Our target is an archaeal ferrous ion uptake system subunit, or possibly one domain of it: MGGAVKTLLEVPEGRTVRVVDVAAGKGAAAMLYELGIRPGARVEVVKSGPGPVIVRVGGAKYSLGRGLAAKVIVEEEQG

The starting binder is a nanobody, numbered sequentially along its chain: QVQLQESGGGLVMTGGSLRLSCAVSGRTSSVKVVAWFRQAPGKEREFVSGMLLDFEIGYSADSVKDRFTISRDKTKNTVYLQMNSLKPEDTAVYYCAASENDLTLLDYRVRDFEYWGQGTQVTVSS

Computed backbone of the complex, before any changes:
Amino acid sequence: MGGAVKTLLEVPEGRTVRVVDVAAGKGAAAMLYELGIRPGARVEVVKSGPGPVIVRVGGAKYSLGRGLAAKVIVEEEQG
Amino acid sequence: QVQLQESGGGLVMTGGSLRLSCAVSGRTSSVKVVAWFRQAPGKEREFVSGMLLDFEIGYSADSVKDRFTISRDKTKNTVYLQMNSLKPEDTAVYYCAASENDLTLLDYRVRDFEYWGQGTQVTVSS
Repeated sequence: MGGAVKTLLEVPEGRTVRVVDVAAGKGAAAMLYELGIRPGARVEVVKSGPGPVIVRVGGAKYSLGRGLAAKVIVEEEQG
Repeated sequence: QVQLQESGGGLVMTGGSLRLSCAVSGRTSSVKVVAWFRQAPGKEREFVSGMLLDFEIGYSADSVKDRFTISRDKTKNTVYLQMNSLKPEDTAVYYCAASENDLTLLDYRVRDFEYWGQGTQVTVSS
């Protein structure tokens, strides 16, 4: 499964990806779903570095801790 | 009880950067939310940035969302506010605040926070 092998933490900044799965604990997954970070969603990585990953979802920006970002499974978009 | 101590404030030129620190001590495991507020002279305290500690999910006010980033170092019980591209209108006393209650990510008000630091001055010169 080529698209399911990358975490959000591994996405270069400036890229938009599609969420495949959220492999976090139930509380964290529920919170991410509330923010729109759920399977099928498009997520832009605004900043990625040694600190938190900053993402844009539905026009809003969120700072995700690296541990949490590592549990968001994504794939590159078609084309 | 929970105690908060801010540090890292100071004088900086327009366009500069500062990193504020909020050291959290006492019953730190009970803290659910840490947020930064600021108060300019003659103005009300306003929300700047906040973090849900259990999930390490942060959010910053629209006015600073492209310039300020909140983060946490669990091993030091410290929350940071990285402030980039500072402008004179960012001049204020910056306060760290904490709550033991669950709060929504988008509805941070002064009255929602039980614990406050003494504040650290940030001054941005032209």

Nothing here is measured: the structures are computed, and each effect on binding is a judgment drawn from how a modelled interface is rated.

We begin with I57T, in the binder's CDR2, which is predicted to diminish binding. Ile57 rests against the target's Met31, Leu35, Leu64 and Leu68, a hydrophobic patch where helices meet a strand. With threonine, the complex has no reliable pose. Threonine keeps the branched shape but is shorter and carries a hydroxyl, probably a poor trade on such an oily surface.

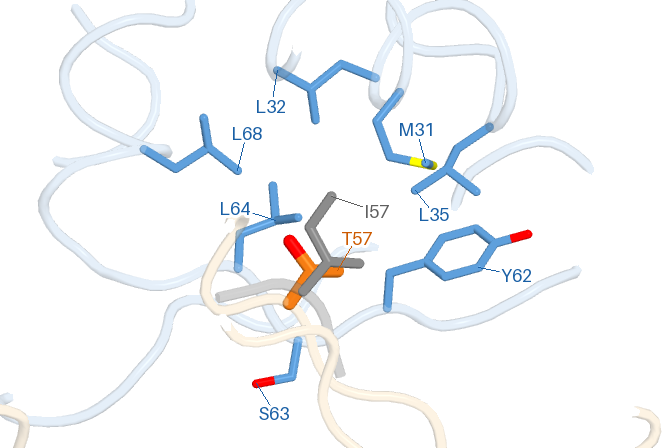
I57T laid onto the earlier pose near target Met31, Leu35, Leu64 and Leu68, with the old side chain gray, the new one orange and the target's residues blue. Here and below, any dashes link polar atoms that lie close in one sampled model; the description keeps to bonds found in a majority of the models.

Next comes I57F, and it too is predicted to diminish binding. Phenylalanine is thoroughly hydrophobic, yet the nanobody cannot be placed with confidence. The space that isoleucine fills among the target's leucines may not accept a broad, flat ring, so we stay with the starting design.

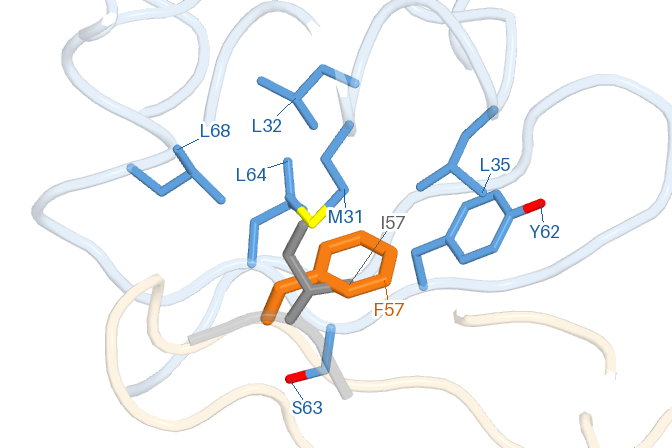
I57F with target Met31, Leu35, Leu64 and Leu68.

Over in CDR3, L105I leaves predicted binding about the same. Leu105 lies against the target's Leu35 and Tyr62, and isoleucine keeps those partners. This spot seems indifferent to where the side chain branches. The swap is not carried forward.

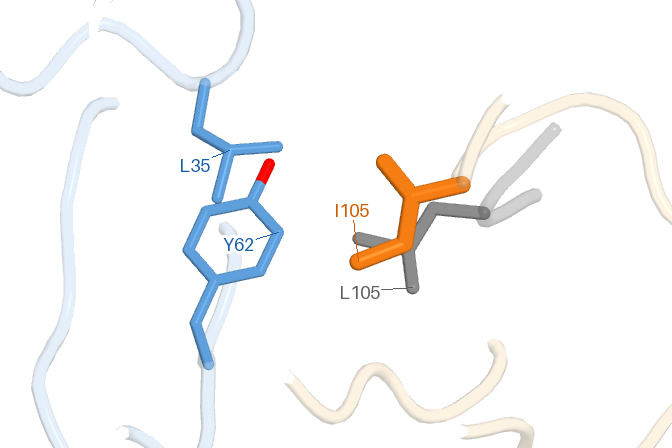
L105I with target Leu35 and Tyr62.

Back in CDR2, I57M is predicted to diminish binding. Methionine is close to isoleucine in size and could in principle mould itself to the same patch, but no dependable pose emerges. Taken with threonine and phenylalanine, this suggests that the site wants isoleucine's compact, branched shape as well as its hydrophobicity.

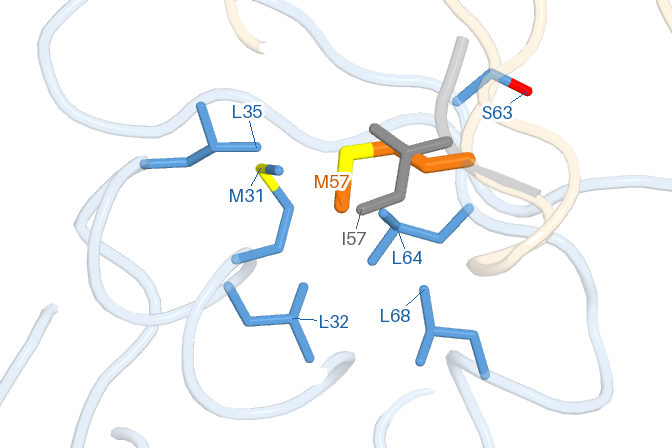
I57M with target Met31, Leu35, Leu64 and Leu68.

Now we combine L52W, F55M, I57W and Y59W, and the design is predicted to diminish binding. Before the swaps, binder Leu52 meets target Met31, Phe55 covers Gly27, Ala28 and Met31, Ile57 fills its patch, and Tyr59 leans on Tyr62. Afterwards, the arrangement is too uncertain to read. So many tryptophans may crowd the interface, but we cannot blame any one swap.

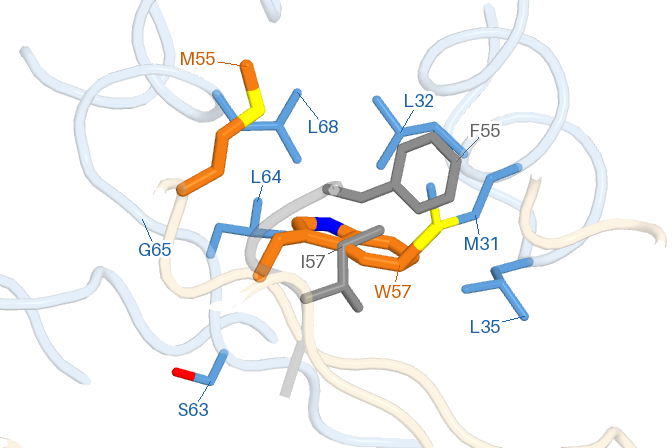
I57W and F55M with target Met31, Leu35, Leu64 and Leu68.

The next design takes V33T in CDR1 with L105R, D107P and Y108T in CDR3. Together they are predicted to boost binding greatly, and this becomes the running best. The contacts do not explain why. Positions 33, 107 and 108 have no lasting hold on the target before or after. Arg105 gives up leucine's contacts with Leu35 and Tyr62, and binder Ile70 loses its backbone hydrogen bond to target Ser63. Proline restricts a backbone, so CDR3 may settle into a more suitable shape, but that is conjecture, and the credit belongs to the group.

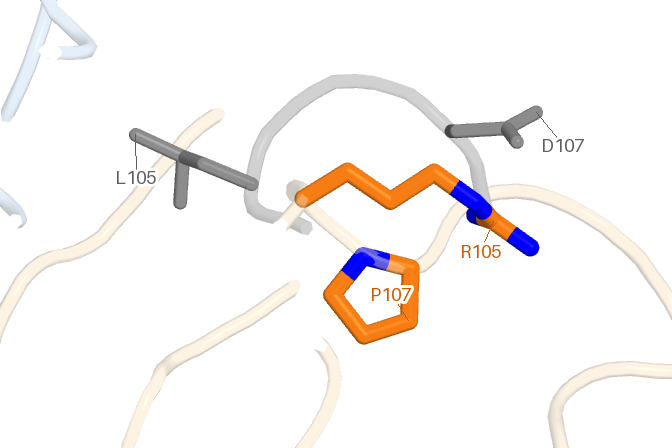
L105R and D107P, with the old binder laid onto the new pose.

On that background we try L52Y, E56F, I57Q and L106Y, a set predicted to diminish binding sharply. In the running best, binder Leu52 touches target Met31, Leu106 touches Leu35, and Glu56 makes a backbone-to-backbone hydrogen bond with Gly65. The variant finds no convincing position. Polar glutamine in Ile57's hydrophobic seat is a plausible cause, though the added aromatic rings could contribute.

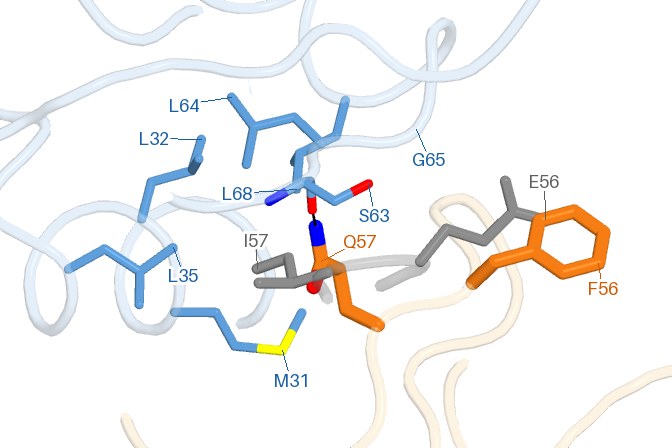
I57Q and E56F with target Met31, Leu35, Leu64, Gly65 and Leu68.

Here is a single swap in CDR2, F55L, which is predicted to boost binding. Phenylalanine spans the target's Gly27, Ala28 and Met31. Leucine keeps Ala28 and Met31 and lets go of Gly27, while nearby Ile57 also loses touch with Met31. So the design improves even as contacts disappear. Perhaps a smaller aliphatic side chain sits more comfortably against this helix than a rigid ring does. Leu55 joins the running best.

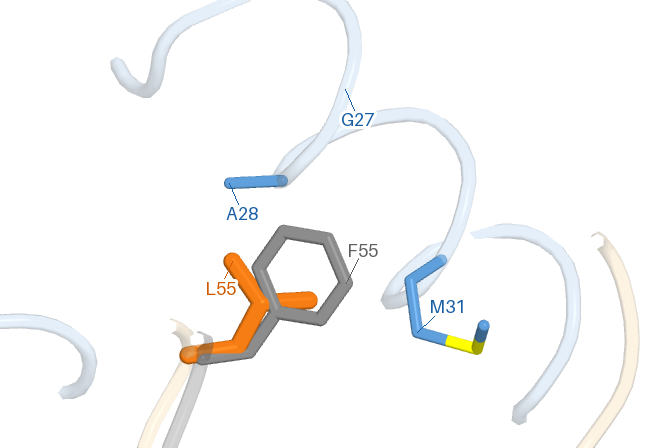
F55L with target Gly27, Ala28 and Met31.

With L52W, L55R, G58A and L106Q, we get a design predicted to diminish binding substantially. The leucines being replaced cover the target's Ala28, Met31 and Leu35, and binder Gly58 hydrogen-bonds to Ser63, backbone to backbone. No trustworthy pose remains. Bringing charge, polarity and bulk to a nonpolar surface probably hurts, although the individual effects cannot be separated.

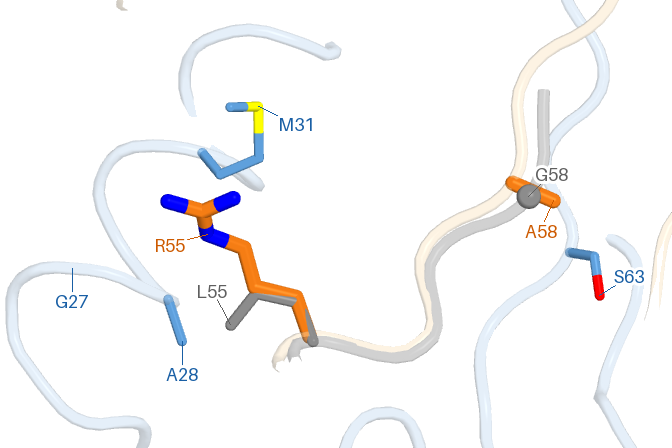
L55R and G58A laid onto the earlier pose, with target Gly27, Ala28, Met31 and Ser63.

Turning to CDR3, we make S99L, N101R, T104S and E114D. This combination is predicted to boost binding, and the whole set enters the running best. Position 104 only grazes the target's Met31 and Glu34, whether it is threonine or serine, and the others stay out of regular contact. Again the contacts offer no explanation. An indirect effect through the loop's shape or charge is possible.

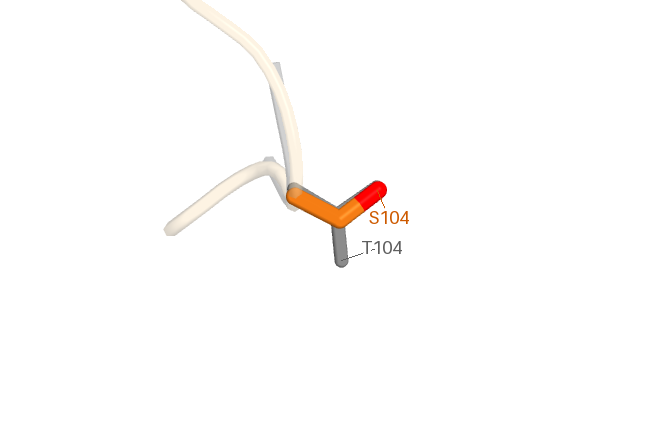
T104S in the binder's CDR3.

I57G, G58Y, Y59N and S104N come next, and they are predicted to diminish binding by a wide margin. Glycine removes the side chain that meets target Leu35, Leu64 and Leu68. Tyrosine adds bulk at the backbone link to Ser63, and asparagine replaces the ring against Tyr62. Ser104 has only a glancing contact to lose. The pose becomes unreliable, most likely because so much of the CDR2 surface changes at once.

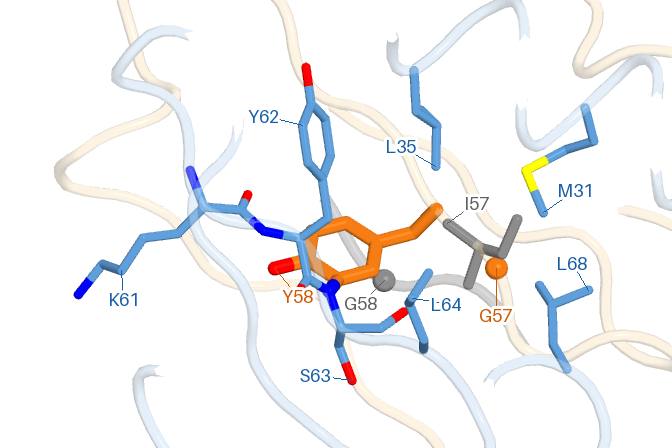
I57G and G58Y with target Leu35, Tyr62, Ser63, Leu64 and Leu68.

What about Y59M alone? It is predicted to diminish binding severely. Binder Tyr59 lies against Tyr62 on the target's strand, and with methionine the complex cannot be modelled confidently. A flexible hydrophobic chain apparently cannot stand in for the broad face of tyrosine's ring.

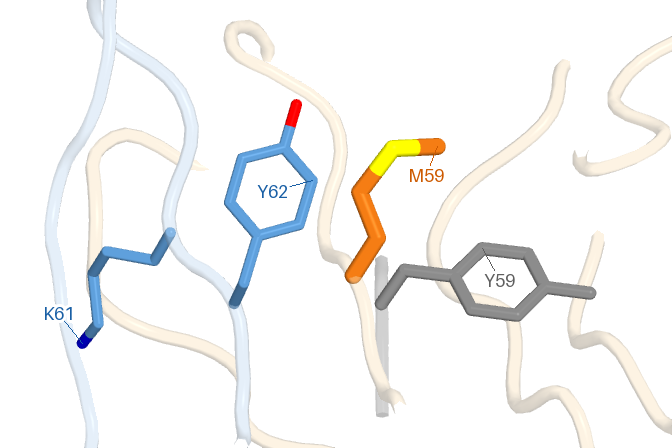
Y59M with target Lys61 and Tyr62.

The swap R105T, in CDR3, is predicted to diminish binding. Arg105 now just brushes target Met31, and threonine makes no persistent contact. So faint a touch hardly accounts for the result, and arginine's length or charge may matter indirectly. We keep it, though beating threonine does not show that it caused the earlier group's gain.

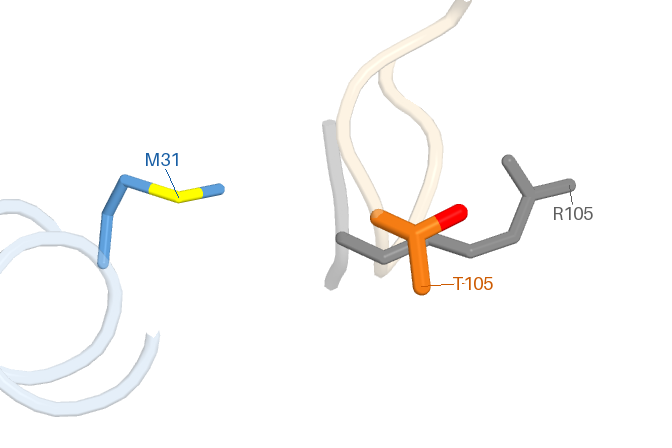
R105T with target Met31.

For G58F, the prediction is also diminished binding. Phenylalanine preserves glycine's backbone hydrogen bond with target Ser63 and adds contact with Pro52 and Ser63. Those additions bring no net benefit. Glycine may allow a closer or less strained approach to the target's strand, so it stays.

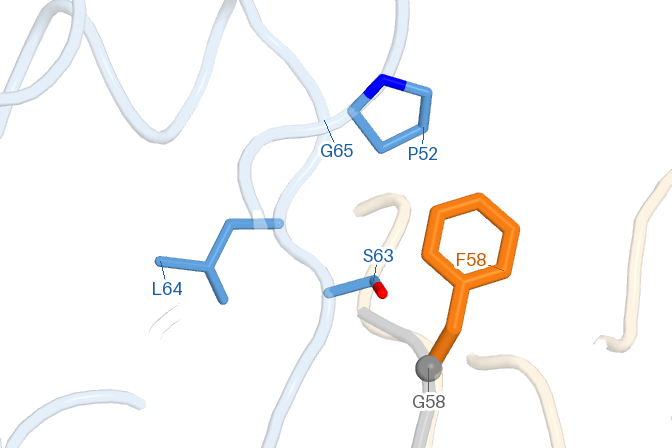
G58F with target Pro52, Ser63, Leu64 and Gly65.

Then we have Y59R, predicted to diminish binding steeply. The contact with target Tyr62 gives way to an undetermined pose. Arginine can stack on aromatic rings, but here it also brings positive charge near the target's Lys61. Since neutral methionine fares badly too, the simpler inference is that tyrosine itself is what this position needs.

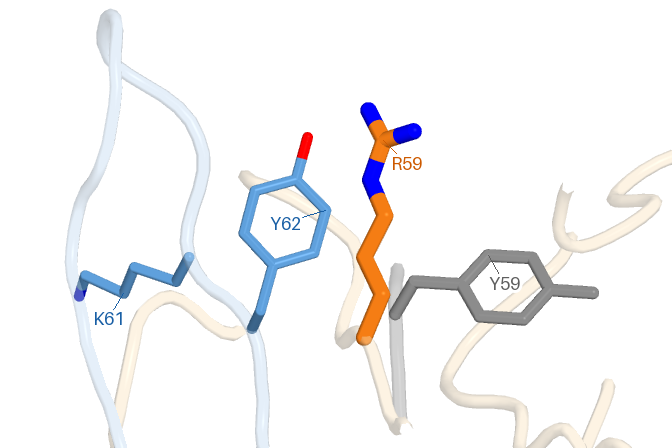
Y59R with target Lys61 and Tyr62.

A design with L55Y, E56W, G58A and S104Y is predicted to diminish binding strongly. Here we can still read the contacts. Tyr55 reaches target Gly27 as well as Ala28 and Met31, as phenylalanine did. Trp56 and Ala58 keep the backbone bonds to Gly65 and Ser63, while Tyr104 skims Glu34 and loses Met31. These modest differences do not explain so large a drop. A ring at 55 fits the earlier preference for leucine, but its share of the loss is unknown.

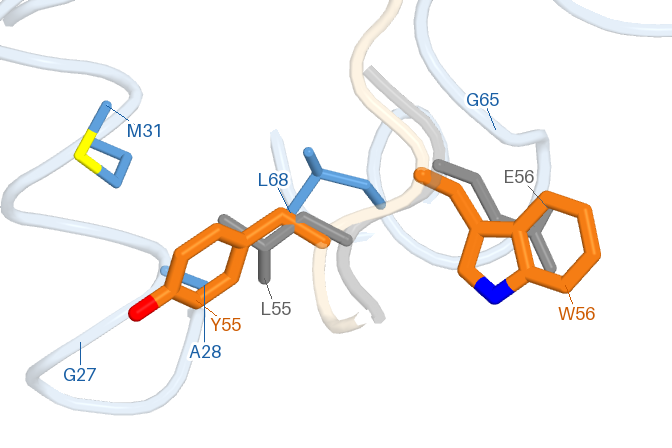
L55Y and E56W with target Gly27, Ala28, Met31, Gly65 and Leu68.

The best design overall therefore carries V33T, F55L, S99L, N101R, T104S, L105R, D107P, Y108T and E114D. It has a confidently modelled interface and is predicted to bind far better than the start: QVQLQESGGGLVMTGGSLRLSCAVSGRTSSVKTVAWFRQAPGKEREFVSGMLLDLEIGYSADSVKDRFTISRDKTKNTVYLQMNSLKPEDTAVYYCAALERDLSRLPTRVRDFDYWGQGTQVTVSS

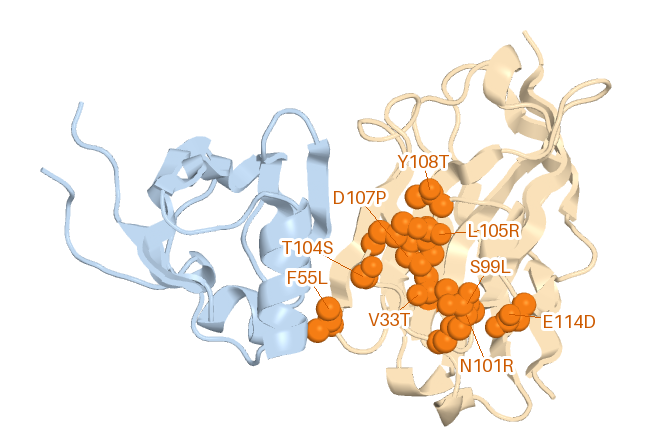
The whole final complex, with the target pale blue, the binder pale orange and the side chains that differ from the start as orange spheres.

So what does this target want? The predictions favor a binder whose CDR2 lays well-fitted hydrophobic side chains on the target's helices and its own backbone along the adjoining strand. They favor isoleucine at 57 against target Leu35, Leu64 and Leu68, tyrosine at 59 against Tyr62, and leucine over phenylalanine at 55 against Ala28 and Met31. Binder positions 56 and 58 supply backbone hydrogen bonds to Gly65 and Ser63, with glycine preferred at 58.

Around that core, binder Leu52 covers target Met31 and Leu106 covers Leu35, though neither is tested alone. From the framework, Asp66 forms a salt bridge with target Lys61, and Lys65 hydrogen-bonds to the backbone of target Gly59; neither is varied.

The predictions argue against polar, flexible or aromatic replacements for Ile57, against giving up Tyr59, and against adding bulk to CDR2 simply to touch more of the target. They favor preserving that core, keeping arginine over threonine at 105, and exploring the CDR3 positions that make little direct contact, where groups of swaps bring computed gains.